# A nanobody against the helical face of dihydroneopterin aldolase

A tyrosine stands out among the smaller polar, charged and aliphatic side chains on one helical face of dihydroneopterin aldolase from Candidatus Endolissoclinum faulkneri. This face was the site for a nanobody binder. All complexes were modelled, so every structure and binding outcome here is a prediction rather than a measurement.

Target sequence: MTEKTHFAEQNDTIESFYTVQISGLVVDFQIGIHNHEQGIRQRVRLDIAIDVSKPKGGFDDDYTRVYCYENIVNSVRALADYGHIRLVETLANRVAKICLTDVRAKRAKVTASKLDVSQDIESVGVKVVHNRHS

Starting nanobody: QVQLVESGGGLVQAGGSLRLSCAASGSKIRRSTTGWYRQAPGKQRELVAAIYVKGNTNYADSVKGRFTLSRDNAKNTVYLQMNSLKPEDTAVYYCNVINLGEYWGQGTQVTVSS

Computed backbone of the complex, before any changes:
Amino acid sequence: MTEKTHFAEQNDTIESFYTVQISGLVVDFQIGIHNHEQGIRQRVRLDIAIDVSKPKGGFDDDYTRVYCYENIVNSVRALADYGHIRLVETLANRVAKICLTDVRAKRAKVTASKLDVSQDIESVGVKVVHNRHS
Amino acid sequence: QVQLVESGGGLVQAGGSLRLSCAASGSKIRRSTTGWYRQAPGKQRELVAAIYVKGNTNYADSVKGRFTLSRDNAKNTVYLQMNSLKPEDTAVYYCNVINLGEYWGQGTQVTVSS
């Protein structure tokens, strides 16, 4: 450890964060490209991880200092009411954008998995990663 | 189908105020997370303010206390009241209804002179 000034300059990057996880959120979406998928709802599982800047001075057991996952859950559920989404990639991207509407959020990782695709497949889905400046 | 129309921009002196409007048609703005974004020349587009489905709001640190976001569900419109404007606020301002994908209109120019 010979260059303390160099370490101080490296600390100008984002180095203090925590991850908010929403795991196993199942929502019924109108989704898919095939004719048999029109007019019905399918279960989609969402697994969401959001990297968030830590509040200065710590959390202080204060709800106002933390990322509000309820905003995300409510917005995702409202997304299901907007009509048919053809691609699970589109759904995953929209969820990731919702996650980044809090300026403290730096990165959102969203896995969206269709659960009702076929009898012999447990799920088919995608994972997207959105960075605030990507 | 869905159309977003930004308006209310203009030229204003530092310390002045403007009120931006984002009117939506073809979709209910109250059922979506809506954000105002801005892009200055040569800069990346950045989130300025957002209103969640339940009505709570979030602001960028650079505008907290100066900008106020509100929603009028009867008019299907979101407003951004911008007070105490600074030259650094100069940008094209866009609204985006996140649940409706990648709709970016022409935006509305805000220019703040010294």

Numbering runs sequentially along each chain, not by an antibody scheme. Mutations were always in the binder, and each trial was compared with the parent sequence, the best design up to that point.

## CDR2 and CDR3 across the helices

The first trial, Tyr52 to Phe in CDR2 with Asn99 to Glu in CDR3, was predicted to improve binding greatly. Tyr52 had hydrogen-bonded to target Thr101 and the backbone of target Asp102. Phe gave up those bonds but reached the target's Ile72 and Ile98, suggesting that a nonpolar ring suited this spot. Glu99 kept contact with target Tyr82 while losing Leu79 and a backbone hydrogen bond to Arg94. Neither mutation could be credited alone, and both entered the parent sequence.

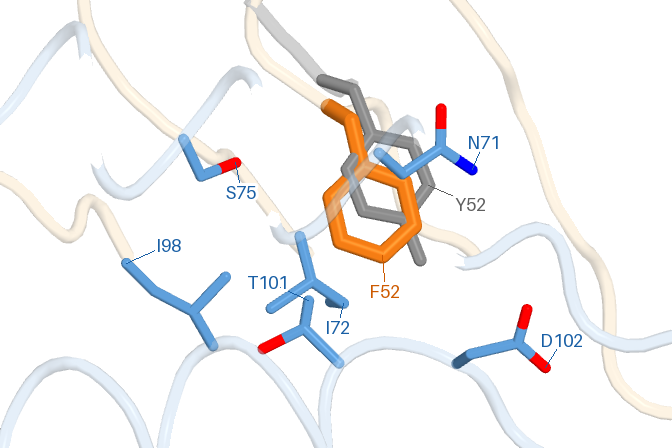
Tyr52 to Phe near target Ile72, Ile98 and Thr101, with the old side chain gray, the new one orange and target residues blue. Only one of the repeated predictions is pictured each time, with dashes for its possible hydrogen bonds; the text follows the consensus of the predictions, so the two can differ.

## Around target Lys97 and Thr101

Thr33 to Val in CDR1 with Ile98 to Leu in CDR3 left predicted binding essentially unchanged. Val lay against target Thr101, as Thr had, and added target Ile98, although Phe52 lost that contact. Leu met the target's Arg94, Lys97 and Ile98 just as Ile had. The parent sequence stayed.

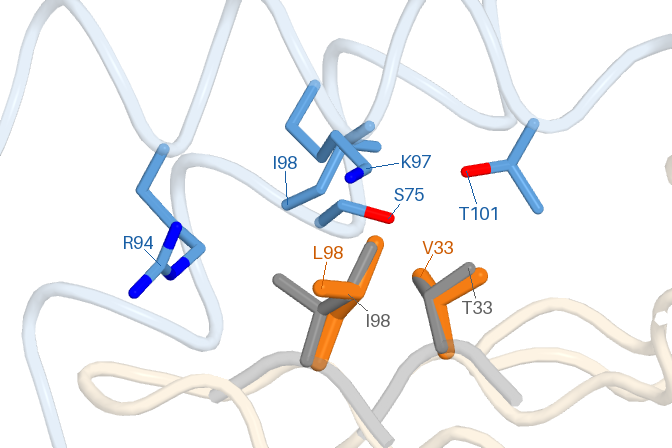
Thr33 to Val and Ile98 to Leu beside target Lys97, Ile98 and Thr101.

Pairing Asn56 to Tyr in CDR2 with Ile98 to Leu was also predicted to make little difference, and was not kept. Tyr still rested on target Asn71 but lacked the hydrogen bond Asn had made. Leu again reproduced the contacts of Ile, so either aliphatic shape seemed acceptable.

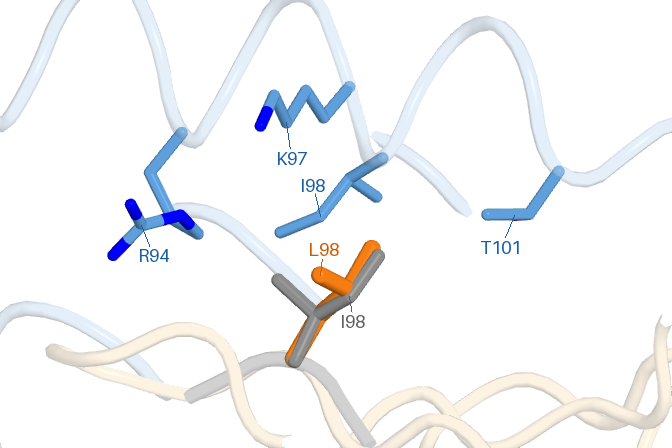
Ile98 to Leu near target Arg94, Lys97 and Ile98.

Ile98 to Trp with Glu102 to Asp, both in CDR3, was predicted to impair binding severely. No reliable complex emerged. In the parent sequence, Ile98 lay against the helix bearing target Lys97, and Glu102 formed a salt bridge with that lysine. The bulky indole may not have fitted, or the shorter acid may have fallen short.

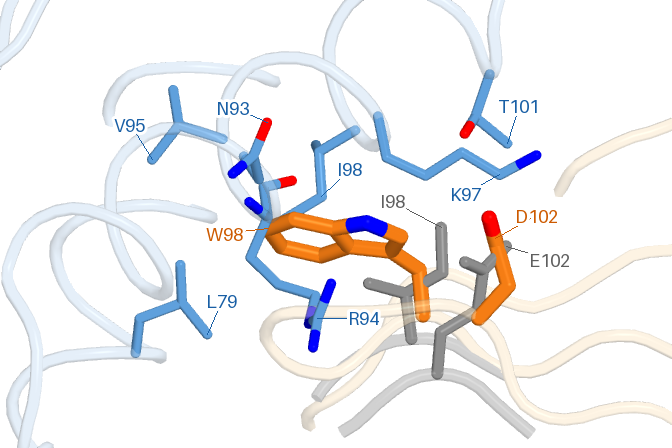
Ile98 to Trp and Glu102 to Asp, overlaid on the parent's pose near target Arg94, Lys97 and Ile98.

Two CDR2 mutations, Val53 to Arg and Asn58 to Arg, were likewise predicted to impair binding heavily. Val53 had touched target Asn74, while Asn58 had hydrogen-bonded to the backbone of target Thr101 and Val103. Long, charged side chains may have been hard to accommodate, but the placement was too uncertain to tell.

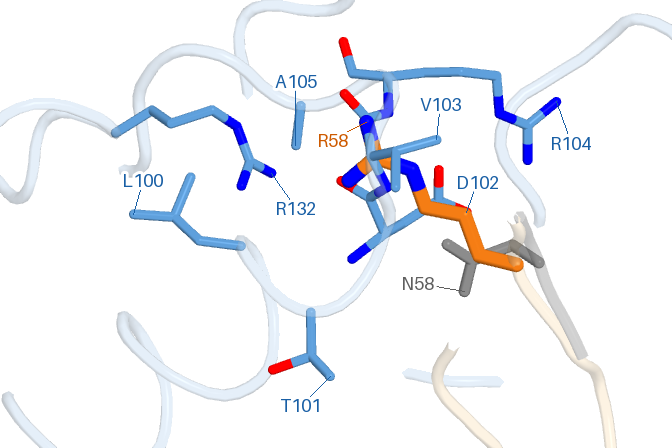
Asn58 to Arg, overlaid on the parent's pose near target Thr101, Asp102 and Val103.

Thr33 to Asn with Glu102 to Asp was predicted to improve binding. Where Thr had only rested against target Thr101, Asn hydrogen-bonded to both it and target Ser75, an amide plausibly suiting the two hydroxyls. Binder Asp102 preserved the salt bridge to target Lys97, making Trp the likelier cause of the earlier setback with Asp. Val53 also regained contact with target Ser75 and Ala78. This pair was carried into the parent sequence.

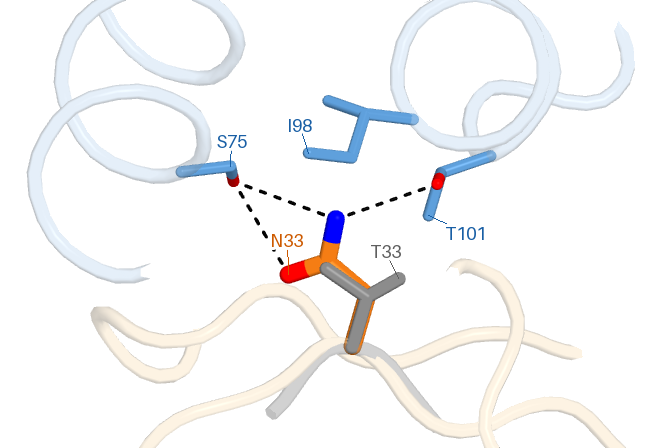
Thr33 to Asn beside target Ser75, Ile98 and Thr101.

A large predicted impairment of binding followed Ala50 to Pro with Phe52 to Leu, both in CDR2. The model could not settle on a pose. Ala50 had sat against target Thr101, and Phe52 had spanned the target's Asn71, Ile72, Thr101 and Asp102. Proline may have distorted the backbone, and Leu offered less surface than the ring.

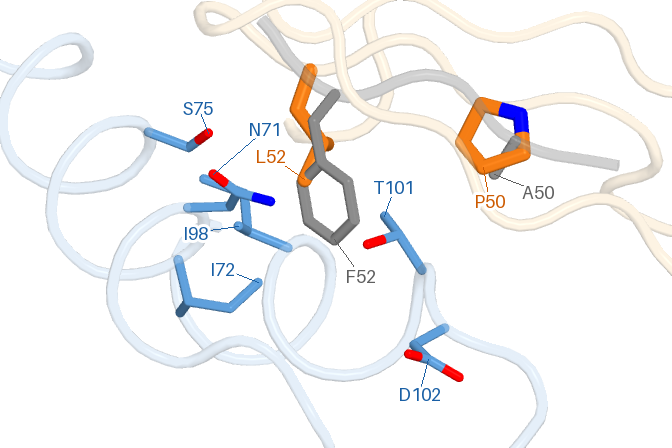
Ala50 to Pro and Phe52 to Leu near target Asn71, Ile72 and Thr101.

## CDR3 beside target Tyr82 and Arg94

With Leu100 to Phe and Gly101 to Asn, predicted binding stayed about level. Phe covered target Tyr82 and Arg94 as Leu had. Asn hydrogen-bonded to target Lys97, which Gly had only grazed, and CDR1 gained hydrogen bonds to target Asp81 and Tyr82. These extra bonds brought no evident benefit, and the parent sequence was retained.

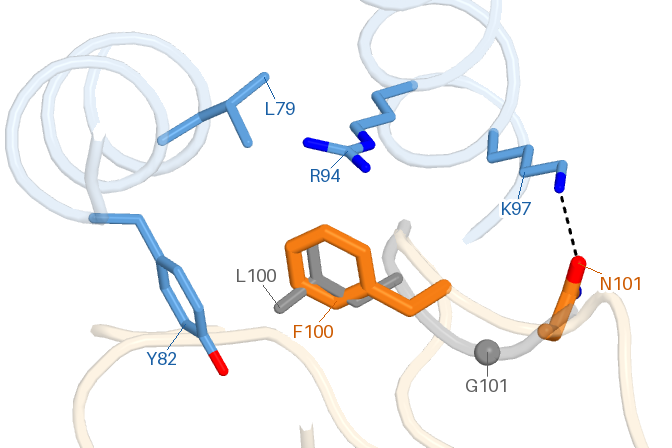
Leu100 to Phe and Gly101 to Asn near target Tyr82, Arg94 and Lys97.

Tyr59 to Gln in CDR2 with Glu99 to Ser was predicted to impair binding. Both side chains at 59 merely brushed target Val103. Glu99, which in this parent lay against target Arg94 and Ile98, gave way to a Ser that reached only the isoleucine. Losing a long acidic side chain beside the arginine may have mattered, although no salt bridge had been modelled there.

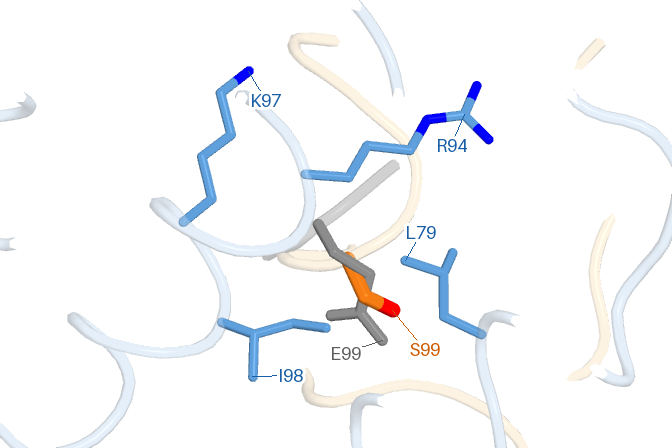
Glu99 to Ser near target Arg94 and Ile98.

## The surface from target Asn71 to Val103

For Phe52 to Leu with Asn58 to Thr, the prediction was strongly impaired binding. Again no dependable pose was found. The variant removed both the ring over target Ile72 and the amide that had bonded to the backbone of target Thr101 and Val103, so either loss could have been responsible.

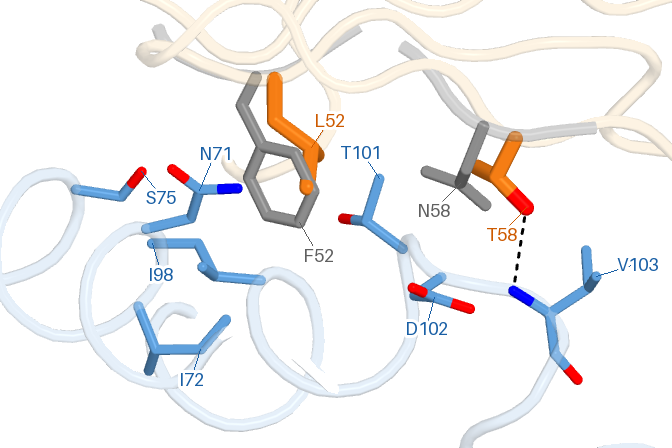
Phe52 to Leu and Asn58 to Thr near target Ile72, Thr101 and Val103.

Phe52 to His with Glu99 to Pro was predicted to impair binding. His kept the target's Asn71 and Thr101 but lost its Ile72 and Asp102, as might be expected of a smaller, more polar ring. Pro retained the contacts of Glu and added target Lys97, but carried no charge and constrained the loop.

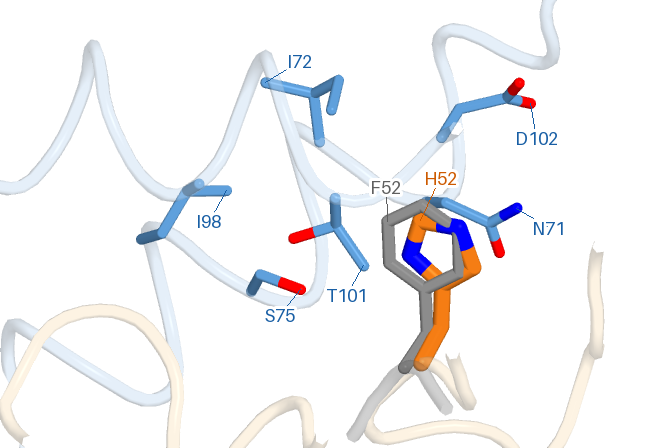
Phe52 to His near target Asn71, Ile72, Thr101 and Asp102.

Asn33 to Ser with Asn56 to His was predicted to impair binding sharply. The complex could not be placed with confidence. Asn33 had linked target Ser75 and Thr101, a span perhaps too wide for Ser. Asn56 had rested on target Asn71, and its earlier tolerance of Tyr pointed tentatively to position 33 as the cause.

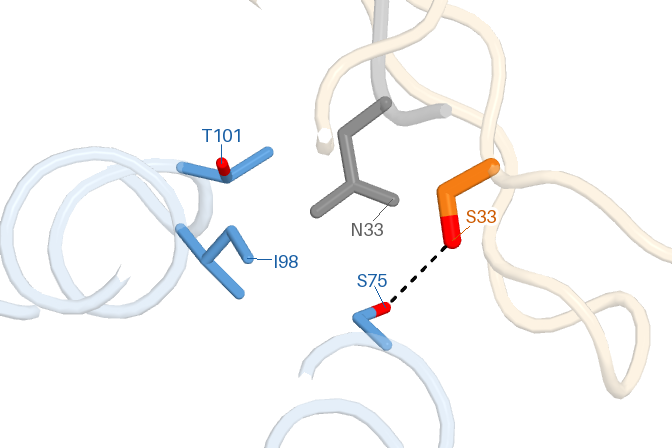
Asn33 to Ser beside target Ser75 and Thr101.

Binding was predicted to be greatly impaired by Phe52 to Pro with Glu99 to Gln. Pro scarcely reached target Asn71 and Thr101, leaving the ring's former patch largely uncovered. Gln kept target Ile98 but exchanged Arg94 for Tyr82. Binder Asn33 also lost its hydrogen bond to target Thr101, and new bonds to target Asn71 evidently did not compensate.

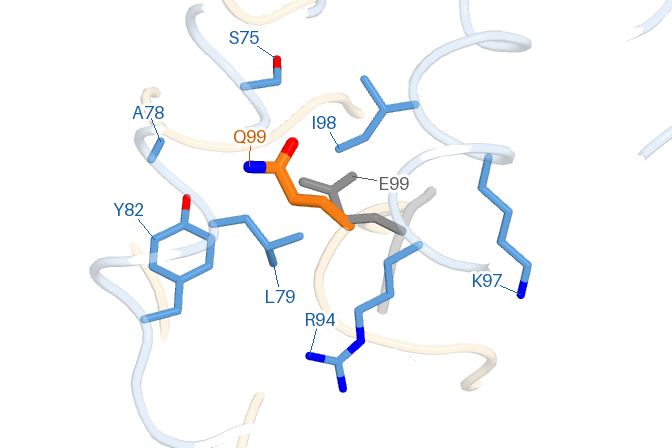
Glu99 to Gln near target Tyr82, Arg94 and Ile98.

Combining Asn33 to Ser with Phe52 to Gln was predicted to impair binding by a wide margin. Ser held the hydrogen bond to target Ser75 but lost Thr101, and Gln kept only target Asn71. Binder Val53 and Lys54 also lost their contacts, suggesting that CDR2 had loosened from the helix.

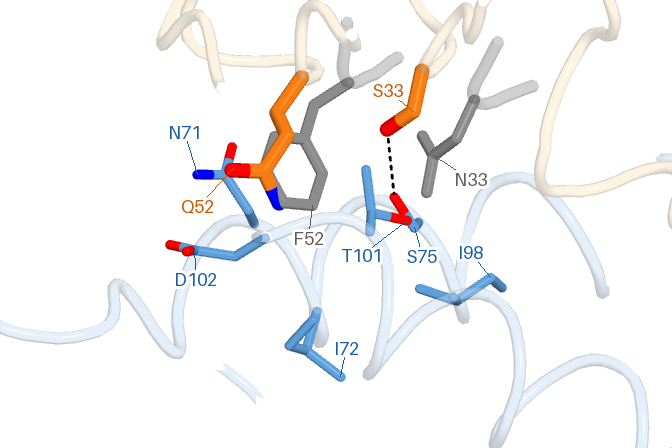
Asn33 to Ser and Phe52 to Gln near target Asn71, Ser75 and Thr101.

Asn33 to Val with Glu99 to Ala was predicted to impair binding. Val packed against target Ile98 and Thr101, but its side chain could not replace the hydrogen bonds of Asn. Ala touched target Tyr82 instead of Arg94 and Ile98, and binder Leu100 lost the arginine too.

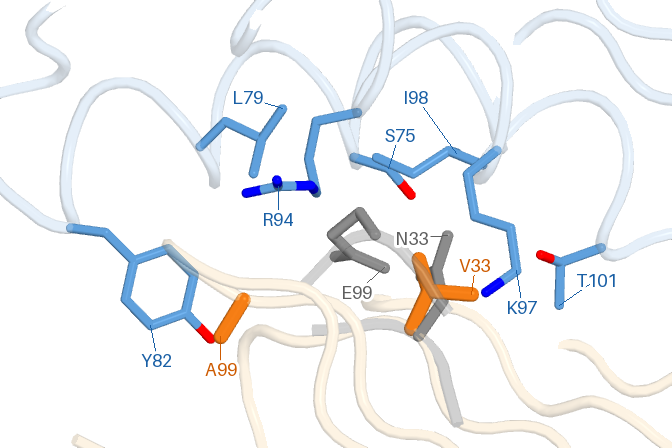
Asn33 to Val and Glu99 to Ala near target Ser75, Tyr82, Arg94 and Thr101.

## The resulting interface

The best design came from the sixth trial and carried Thr33 to Asn, Tyr52 to Phe, Asn99 to Glu and Glu102 to Asp. It was predicted to bind far better than the starting nanobody, with a confidently modelled interface.

Final nanobody: QVQLVESGGGLVQAGGSLRLSCAASGSKIRRSNTGWYRQAPGKQRELVAAIFVKGNTNYADSVKGRFTLSRDNAKNTVYLQMNSLKPEDTAVYYCNVIELGDYWGQGTQVTVSS

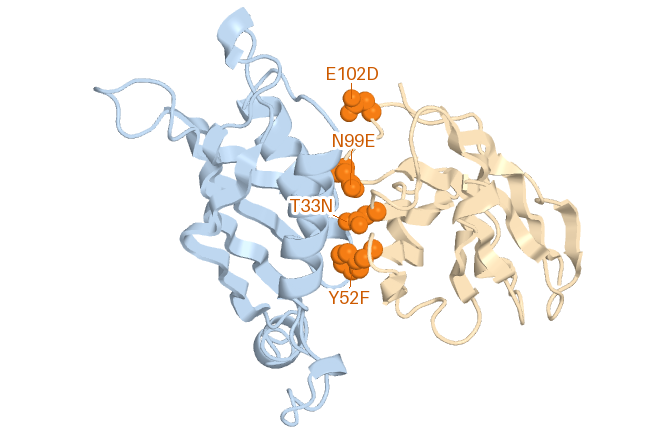
The whole final complex, with the target pale blue, the binder pale orange and side chains that differ from the start shown as orange spheres.

Because mutations came in pairs, individual preferences remained inferences. The predictions favored Phe at binder position 52, covering target Asn71, Ile72 and Thr101, and Asn at 33, bridging target Ser75 and Thr101. They also favored keeping Asn58 against the backbone of the adjoining target loop. In CDR3, they supported Glu at 99 beside target Arg94, an acid at 102 for target Lys97, Ile or Leu at 98, and Leu or Phe at 100 against target Tyr82.

The variants to avoid, on these predictions, were those with smaller or more polar residues at binder position 52, Ser at 33, uncharged residues at 99, Trp at 98, or arginines together at 53 and 58.